# Side-chain changes in a minibinder against a STAS/SEC14 domain protein

The binder covers a mostly helical surface on a STAS/SEC14 domain-containing protein from Burkholderiales, where a hydrophobic strip runs between charged and polar side chains.

Target sequence: MERHIINPNCVALRDGSASFTFIRLKPGLLRVDVRGVDAGQFGTATLDELRMEVMRYQPLELYIHTDDSVSVTVPVAEEWTRFFAQHRTSLKRVWVYAGSKLMNLTVAIAQHRSQTGNLIQIFSDSELFEDALQRALA

Starting binder, 78 residues: SDELFDDLEALGLDEVLKKVLEIINYFERQGYSAAKRRLFDDLKERLERLVRRSMRDPDYDLRRELIRAFRDFAREFR

Predicted starting complex, target first:
Amino acid sequence: MERHIINPNCVALRDGSASFTFIRLKPGLLRVDVRGVDAGQFGTATLDELRMEVMRYQPLELYIHTDDSVSVTVPVAEEWTRFFAQHRTSLKRVWVYAGSKLMNLTVAIAQHRSQTGNLIQIFSDSELFEDALQRALA
Amino acid sequence: SDELFDDLEALGLDEVLKKVLEIINYFERQGYSAAKRRLFDDLKERLERLVRRSMRDPDYDLRRELIRAFRDFAREFR
Repeated sequence: MERHIINPNCVALRDGSASFTFIRLKPGLLRVDVRGVDAGQFGTATLDELRMEVMRYQPLELYIHTDDSVSVTVPVAEEWTRFFAQHRTSLKRVWVYAGSKLMNLTVAIAQHRSQTGNLIQIFSDSELFEDALQRALA
Repeated sequence: SDELFDDLEALGLDEVLKKVLEIINYFERQGYSAAKRRLFDDLKERLERLVRRSMRDPDYDLRRELIRAFRDFAREFR
């Protein structure tokens, strides 16, 4: 697993064809671009980036983009579920683009198991997701 | 395997939700005819709708509906 500081507002974690790119679009608004399969090879590194961002800029708006290459193993999904539950008062909004039916279902189950109510919203349309993000930036 | 479905009746809701992910990930990696792929895609869509419905409706018996969805799927997927 490699960690790359692209610039002060952009960090990438990469392991093979899997990657997480964390992009601070403004203080308190973070975009995460995900590609490939997370089978646990990132350890705690992905959620540690989010924990640092929450500590620095809470309440945090989080926009997670998962394209159709993305899937996660059950243990990884459980770690993210626990993260959402633990930080529900420090997260203002968690909006997720799910590019596949598998990820759509995965996120819906995480939403239910984390008991976060309306905190998490799932987009199946990439244009609607990107439009929502642009409005948050304006 | 067919035995993936047999134990669901013994599980509580949280365990069923975890098992749903395990079963779906297993089937996602298998090769199927176009017709069976469509049945599996329909299952994923149905499961998502059930989970979302349960968050809007506190009286919704999600556990029972998830198990029913898998039984219907297993019957048709043969």

The strip comprises target L102, L105, A108 and I109, with K101 at one end, Q111, H112 and R113 at the other, and V74 and E78 alongside. Binder helices 1 and 2 lie over it, and helix 3 adds L62 against target H112. All structures, and all gains or losses in binding, are computed rather than measured. Each step modifies the running best, initially the starting binder, and is compared with it.

## The H112 end and the helix flanks

Step 1 makes two changes on the binder, E to Y at position 28 and M to T at position 55: predicted binding falls far below the running best. Y28 meets target L102 as the glutamate does. Where M55 rests against target Q111 and H112, however, the shorter threonine only grazes them, so lost reach is a plausible cause.

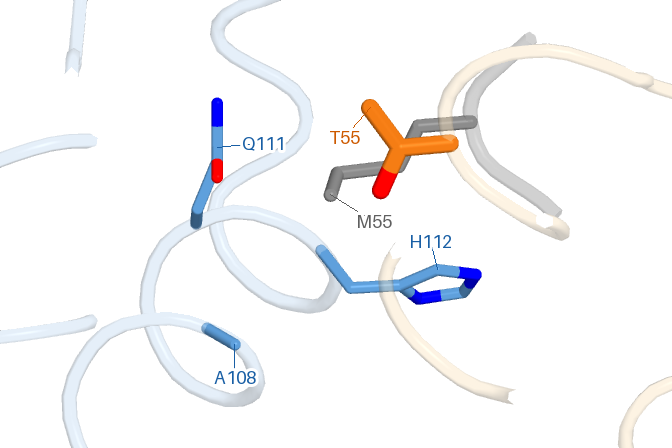
M to T at position 55 near target A108, Q111 and H112, with the old side chain gray, the new one orange and target residues blue. These views use one predicted model apiece and draw its polar contacts as dashes; the text follows the consensus of the predictions, so the two can differ.

Step 2 combines D to Y at position 14, R to I at 52, M to N at 55 and L to A at 62. The variant's predicted hold on the target is much weaker, and it cannot be placed reliably. Tyrosine lacks the charge that pairs D14 with target R113, while N55 and A62 offer less nonpolar surface for target H112. Any of these could contribute.

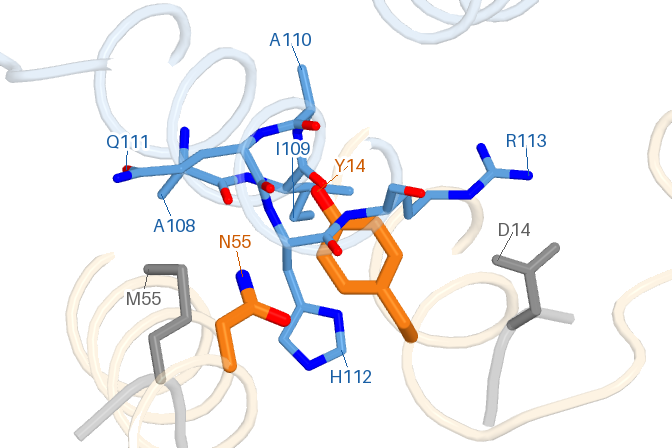
M to N at position 55 and D to Y at 14, laid onto the earlier pose near target Q111, H112 and R113.

In step 3, L to W at position 17 with S to G at 54 appears strongly unfavorable to predicted binding. W17 keeps the leucine's target partners, I109, H112 and R113, and position 54 still just brushes H112. Binder I24 gains target L102, while E48 loses target N104. These contacts explain little, though a bulky ring may fit poorly and glycine may loosen helix 2.

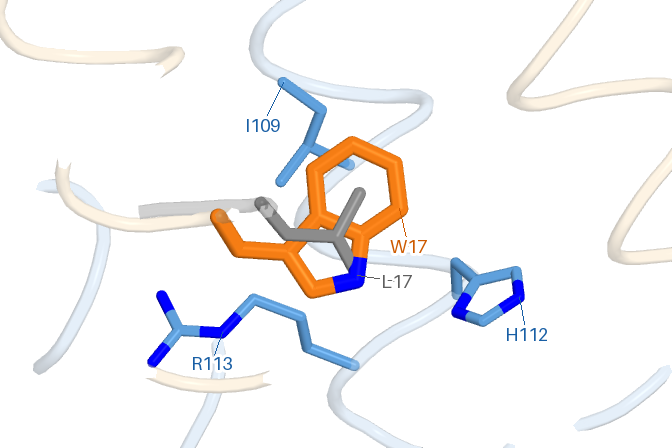
L to W at position 17 beside target I109, H112 and R113.

Bearing N to S at position 25 and E to K at 48, the step 4 binder is predicted to bind much less strongly. N25 lightly touches target V72, V74 and L102, whereas serine reaches only V74. K48 still lies against target N104, but the charge reversal may be unwelcome near target K101.

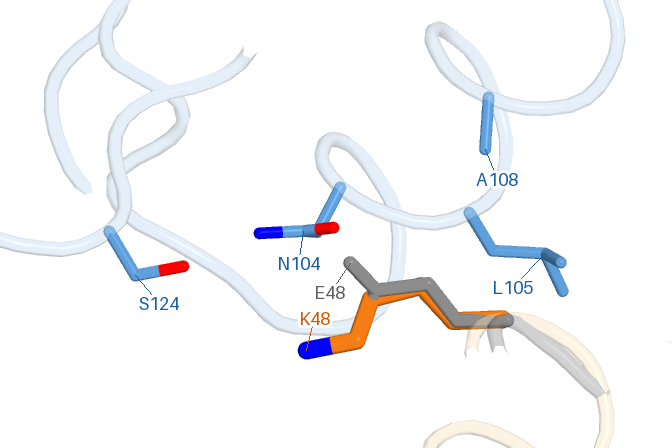
E to K at position 48 near target N104, L105 and A108.

## The E78 edge and the K101 end

If the binder takes on K to R at position 18, E to A at 28, R to H at 52 and S to G at 54, as in step 5, its engagement is expected to be impaired. R18 keeps the lysine's contact with target V74 and salt bridge to E78. H52 hydrogen-bonds to target N104 and meets A108, and helix 1 adds hydrophobic contacts. Against this, position 28 loses target L102 and binder K44 loses target K101. No single cause stands out.

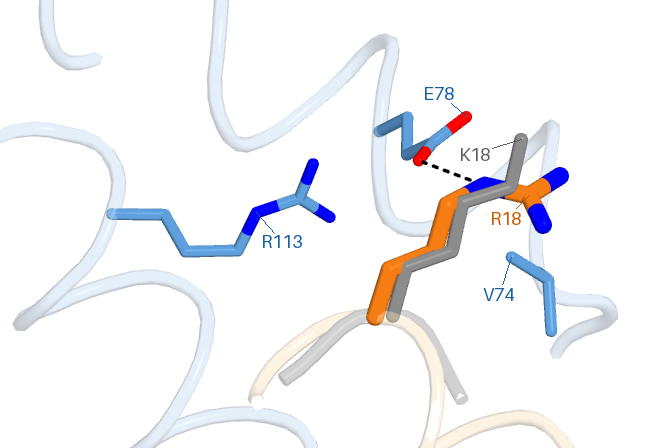
K to R at position 18 near target V74, E78 and R113.

Step 6 pairs K to R at position 18 with K to L at 44: predicted binding rises over the running best. The salt bridge to target E78 persists, and binder L21 and I24 gain target V74 and L102, respectively. Leucine at 44 can lie along the hydrocarbon stem of target K101 without bringing a like charge, which may explain the gain, although neither change is tested alone. Both are carried forward.

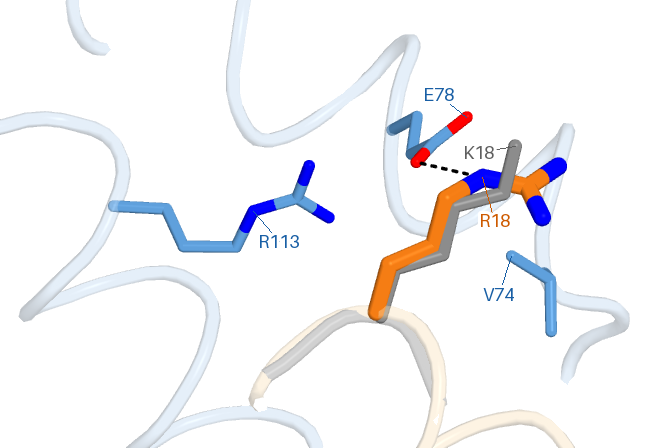
K to R at position 18 alongside target V74, E78 and R113.

In the step 7 variant, with L to Y at position 17 and D to S at 41, the modelled hold is much weaker. Y17 leaves target I109, H112 and R113 for V74 and T106, hydrogen-bonding to T106 and the V72 backbone. S41 hydrogen-bonds to target K101. The whole binder shifts, costing R18 its salt bridge and V20 its contact with target I109. The new bonds apparently do not compensate for the displacement.

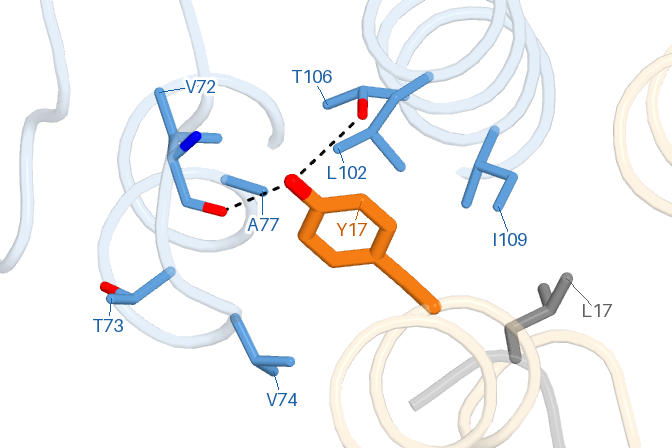
L to Y at position 17 near target V72, V74 and T106, with the old binder laid onto the new pose.

Step 8 introduces R to F at position 18 and E to L at 48, which seem unfavorable to predicted binding. F18 spreads over target V74, E78, T81, I109 and R113, and L48 adds target L105 to N104. New hydrogen bonds also reach target H112 and R113. Yet the E78 salt bridge disappears, as does binder L21's contact with V74, suggesting that broader contact cannot replace the charge pair.

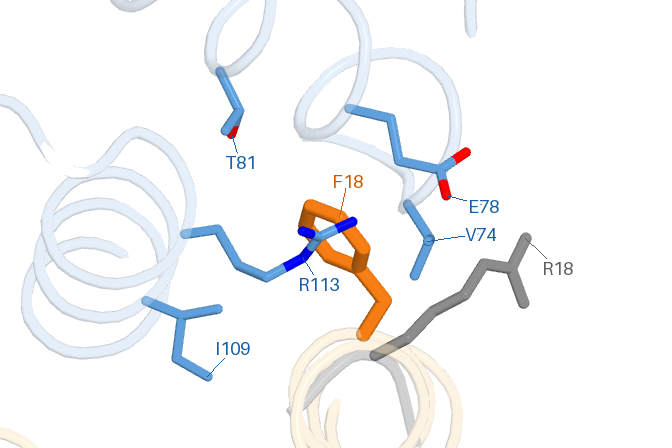
R to F at position 18 among target V74, E78, T81, I109 and R113.

## The face over L105 and A108

With R to K at position 18, I to F at 24, V to I at 51 and M to Y at 55, the step 9 binder is predicted to bind far less strongly. K18 only skims target E78, without a salt bridge. F24 retains target L102 and L105, I51 adds I109, and Y55 hydrogen-bonds to Q111 and the A108 backbone. Since lysine forms the bridge in the starting binder, the enlarged side chains may be disturbing the fit.

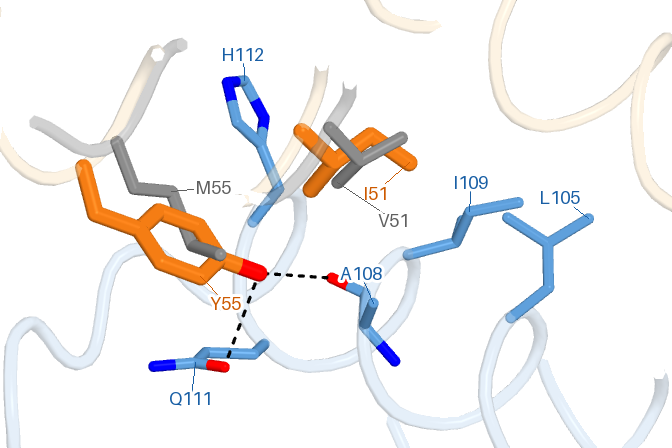
V to I at position 51 and M to Y at 55 near target A108, I109, Q111 and H112.

If the binder adopts E to P at position 28 and L to A at 47, as in step 10, its engagement will likely be preserved. Position 28 loses target L102, A47 still reaches L105, and binder N25 gains a hydrogen bond to the target V72 backbone. Neither original side chain appears essential, but the running best stays as it is.

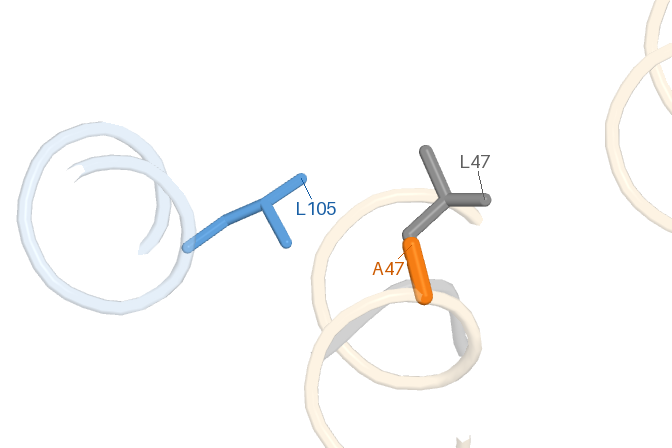
L to A at position 47 beside target L105.

Step 11 brings D to W at position 14, R to W at 18, V to L at 51 and M to Q at 55: predicted binding drops sharply. No dependable binding arrangement emerges. The tryptophans remove the charged partners of target R113 and E78 and add bulk, a likely liability that cannot be separated from the helix 2 changes.

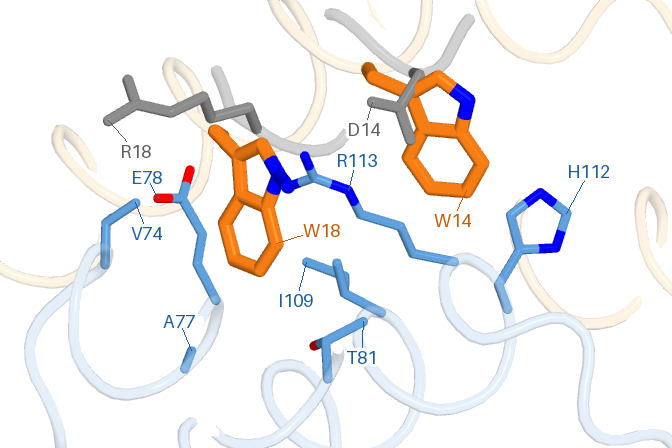
R to W at position 18 and D to W at 14 near target V74, E78 and R113.

The step 12 variant has L to G at position 47, E to A at 48, R to K at 52 and M to L at 55, and its predicted hold is stronger. G47 nearly releases target L105, which A48 now contacts in place of N104. Whereas R52 only brushes target N104 and I122, K52 hydrogen-bonds to N104 and rests on A108. L55 keeps target Q111 and H112, while binder L44 gains L102 and V51 gains I109. Smaller side chains may let helix 2 seat better. All four changes enter the running best.

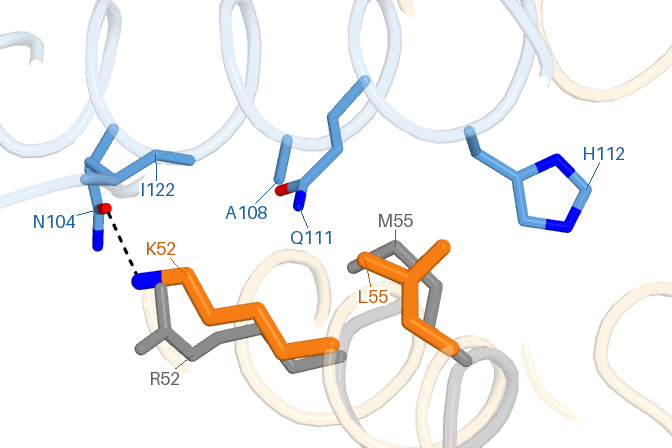
M to L at position 55 and R to K at 52 near target N104, A108, Q111 and H112.

## The L102 patch and the surrounding rim

In step 13, I to V at position 24, E to A at 28, A to P at 34 and L to M at 55 together seem inconsequential for predicted binding, and are not kept. V24 retains target L102 and L105, and M55 retains Q111 and H112. Position 34 stays off the target. Reduced contact between position 28 and target L102, and the loss of binder L21's contact with V74, appear tolerable.

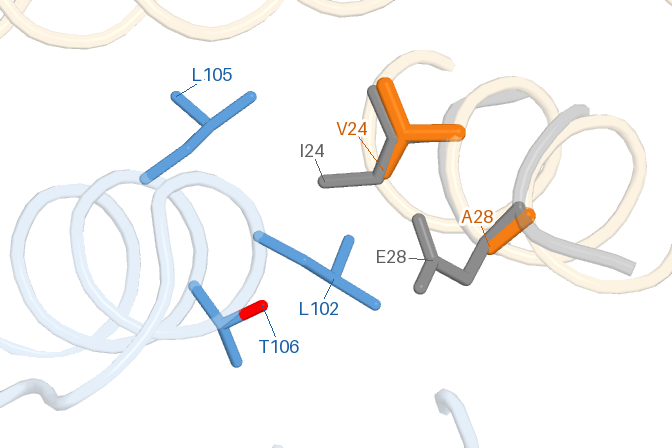
I to V at position 24 and E to A at 28 near target L102, L105 and T106.

Bearing L to N at position 17, R to P at 18, I to Q at 24 and D to W at 41, the step 14 binder is expected to bind far less strongly. Its placement is uncertain. Polar groups replace side chains that cover target I109, L102 and L105, and tryptophan replaces an acid beside K101. Proline removes the charge facing target E78 and probably distorts helix 1.

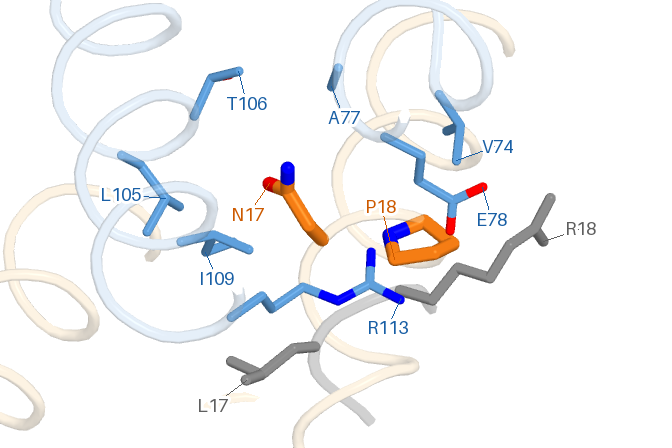
L to N at position 17 and R to P at 18, laid onto the earlier pose near target V74, E78 and I109.

If the binder receives D to E at position 14 and K to M at 52, as in step 15, its engagement will likely hold steady. E14 maintains the salt bridge to target R113. M52 gives up the N104 hydrogen bond and only skims target A108, Q111 and I122, so that bond appears dispensable. Neither change is retained.

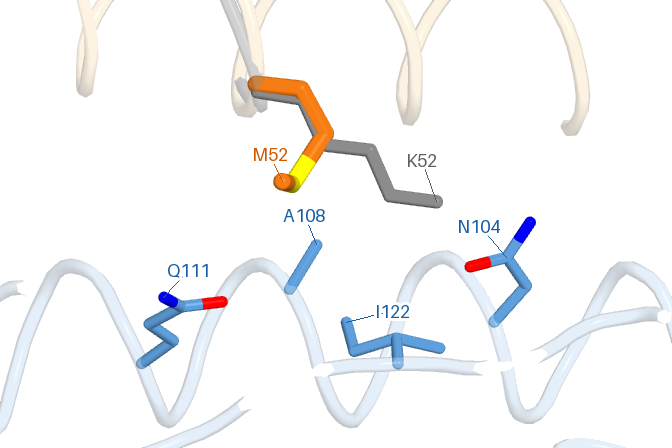
K to M at position 52 near target N104, A108, Q111 and I122.

Step 16 applies A to I at position 48 and L to M at 62: predicted binding is level with the running best. I48 adds target K101 and N104 to L105, and M62 keeps H112. Binder D41 loses K101 and K52 loses A108, so gains and losses may cancel. The running best is unchanged.

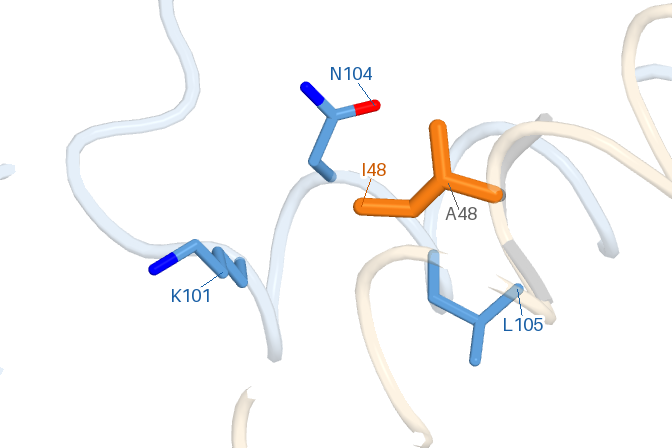
A to I at position 48 beside target K101, N104 and L105.

## What the target surface asks of a binder

The overall best is the step 12 design, predicted to bind far better than the start, with a confidently modelled interface. It carries R18 and L44 from step 6, plus G47, A48, K52 and L55.

Final sequence: SDELFDDLEALGLDEVLRKVLEIINYFERQGYSAAKRRLFDDLLERGARLVKRSLRDPDYDLRRELIRAFRDFAREFR

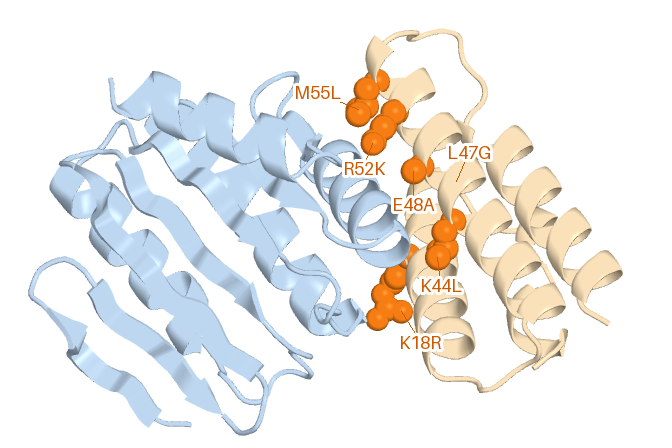
The final complex, with the target pale blue, the binder pale orange and side chains that differ from the start as orange spheres.

Because changes are always tested in groups, individual preferences remain inferences. The predictions favor an aliphatic core: binder L17, V20, L21 and V51 around target I109, isoleucine or valine at 24 over L102 and L105, and leucine or methionine at 55 and 62 against H112.

At the edges, they favor an acid at binder position 14 for target R113 and a base at 18, arginine in the best design, for E78. Target K101 is best served in these models by leucine at 44, with D41 and E45 nearby. Binder position 47 can be small, 48 accepts alanine or isoleucine, and 28 and 52 tolerate some variation.

The predictions disfavor designs with aromatic rings at binder positions 14, 17, 18, 24 or 55, polar replacements at 17, 24 or 55, lysine at 48 or glycine at 54. Extra contacts or hydrogen bonds are not expected to help when they come at the cost of the hydrophobic fit or the flanking salt bridges.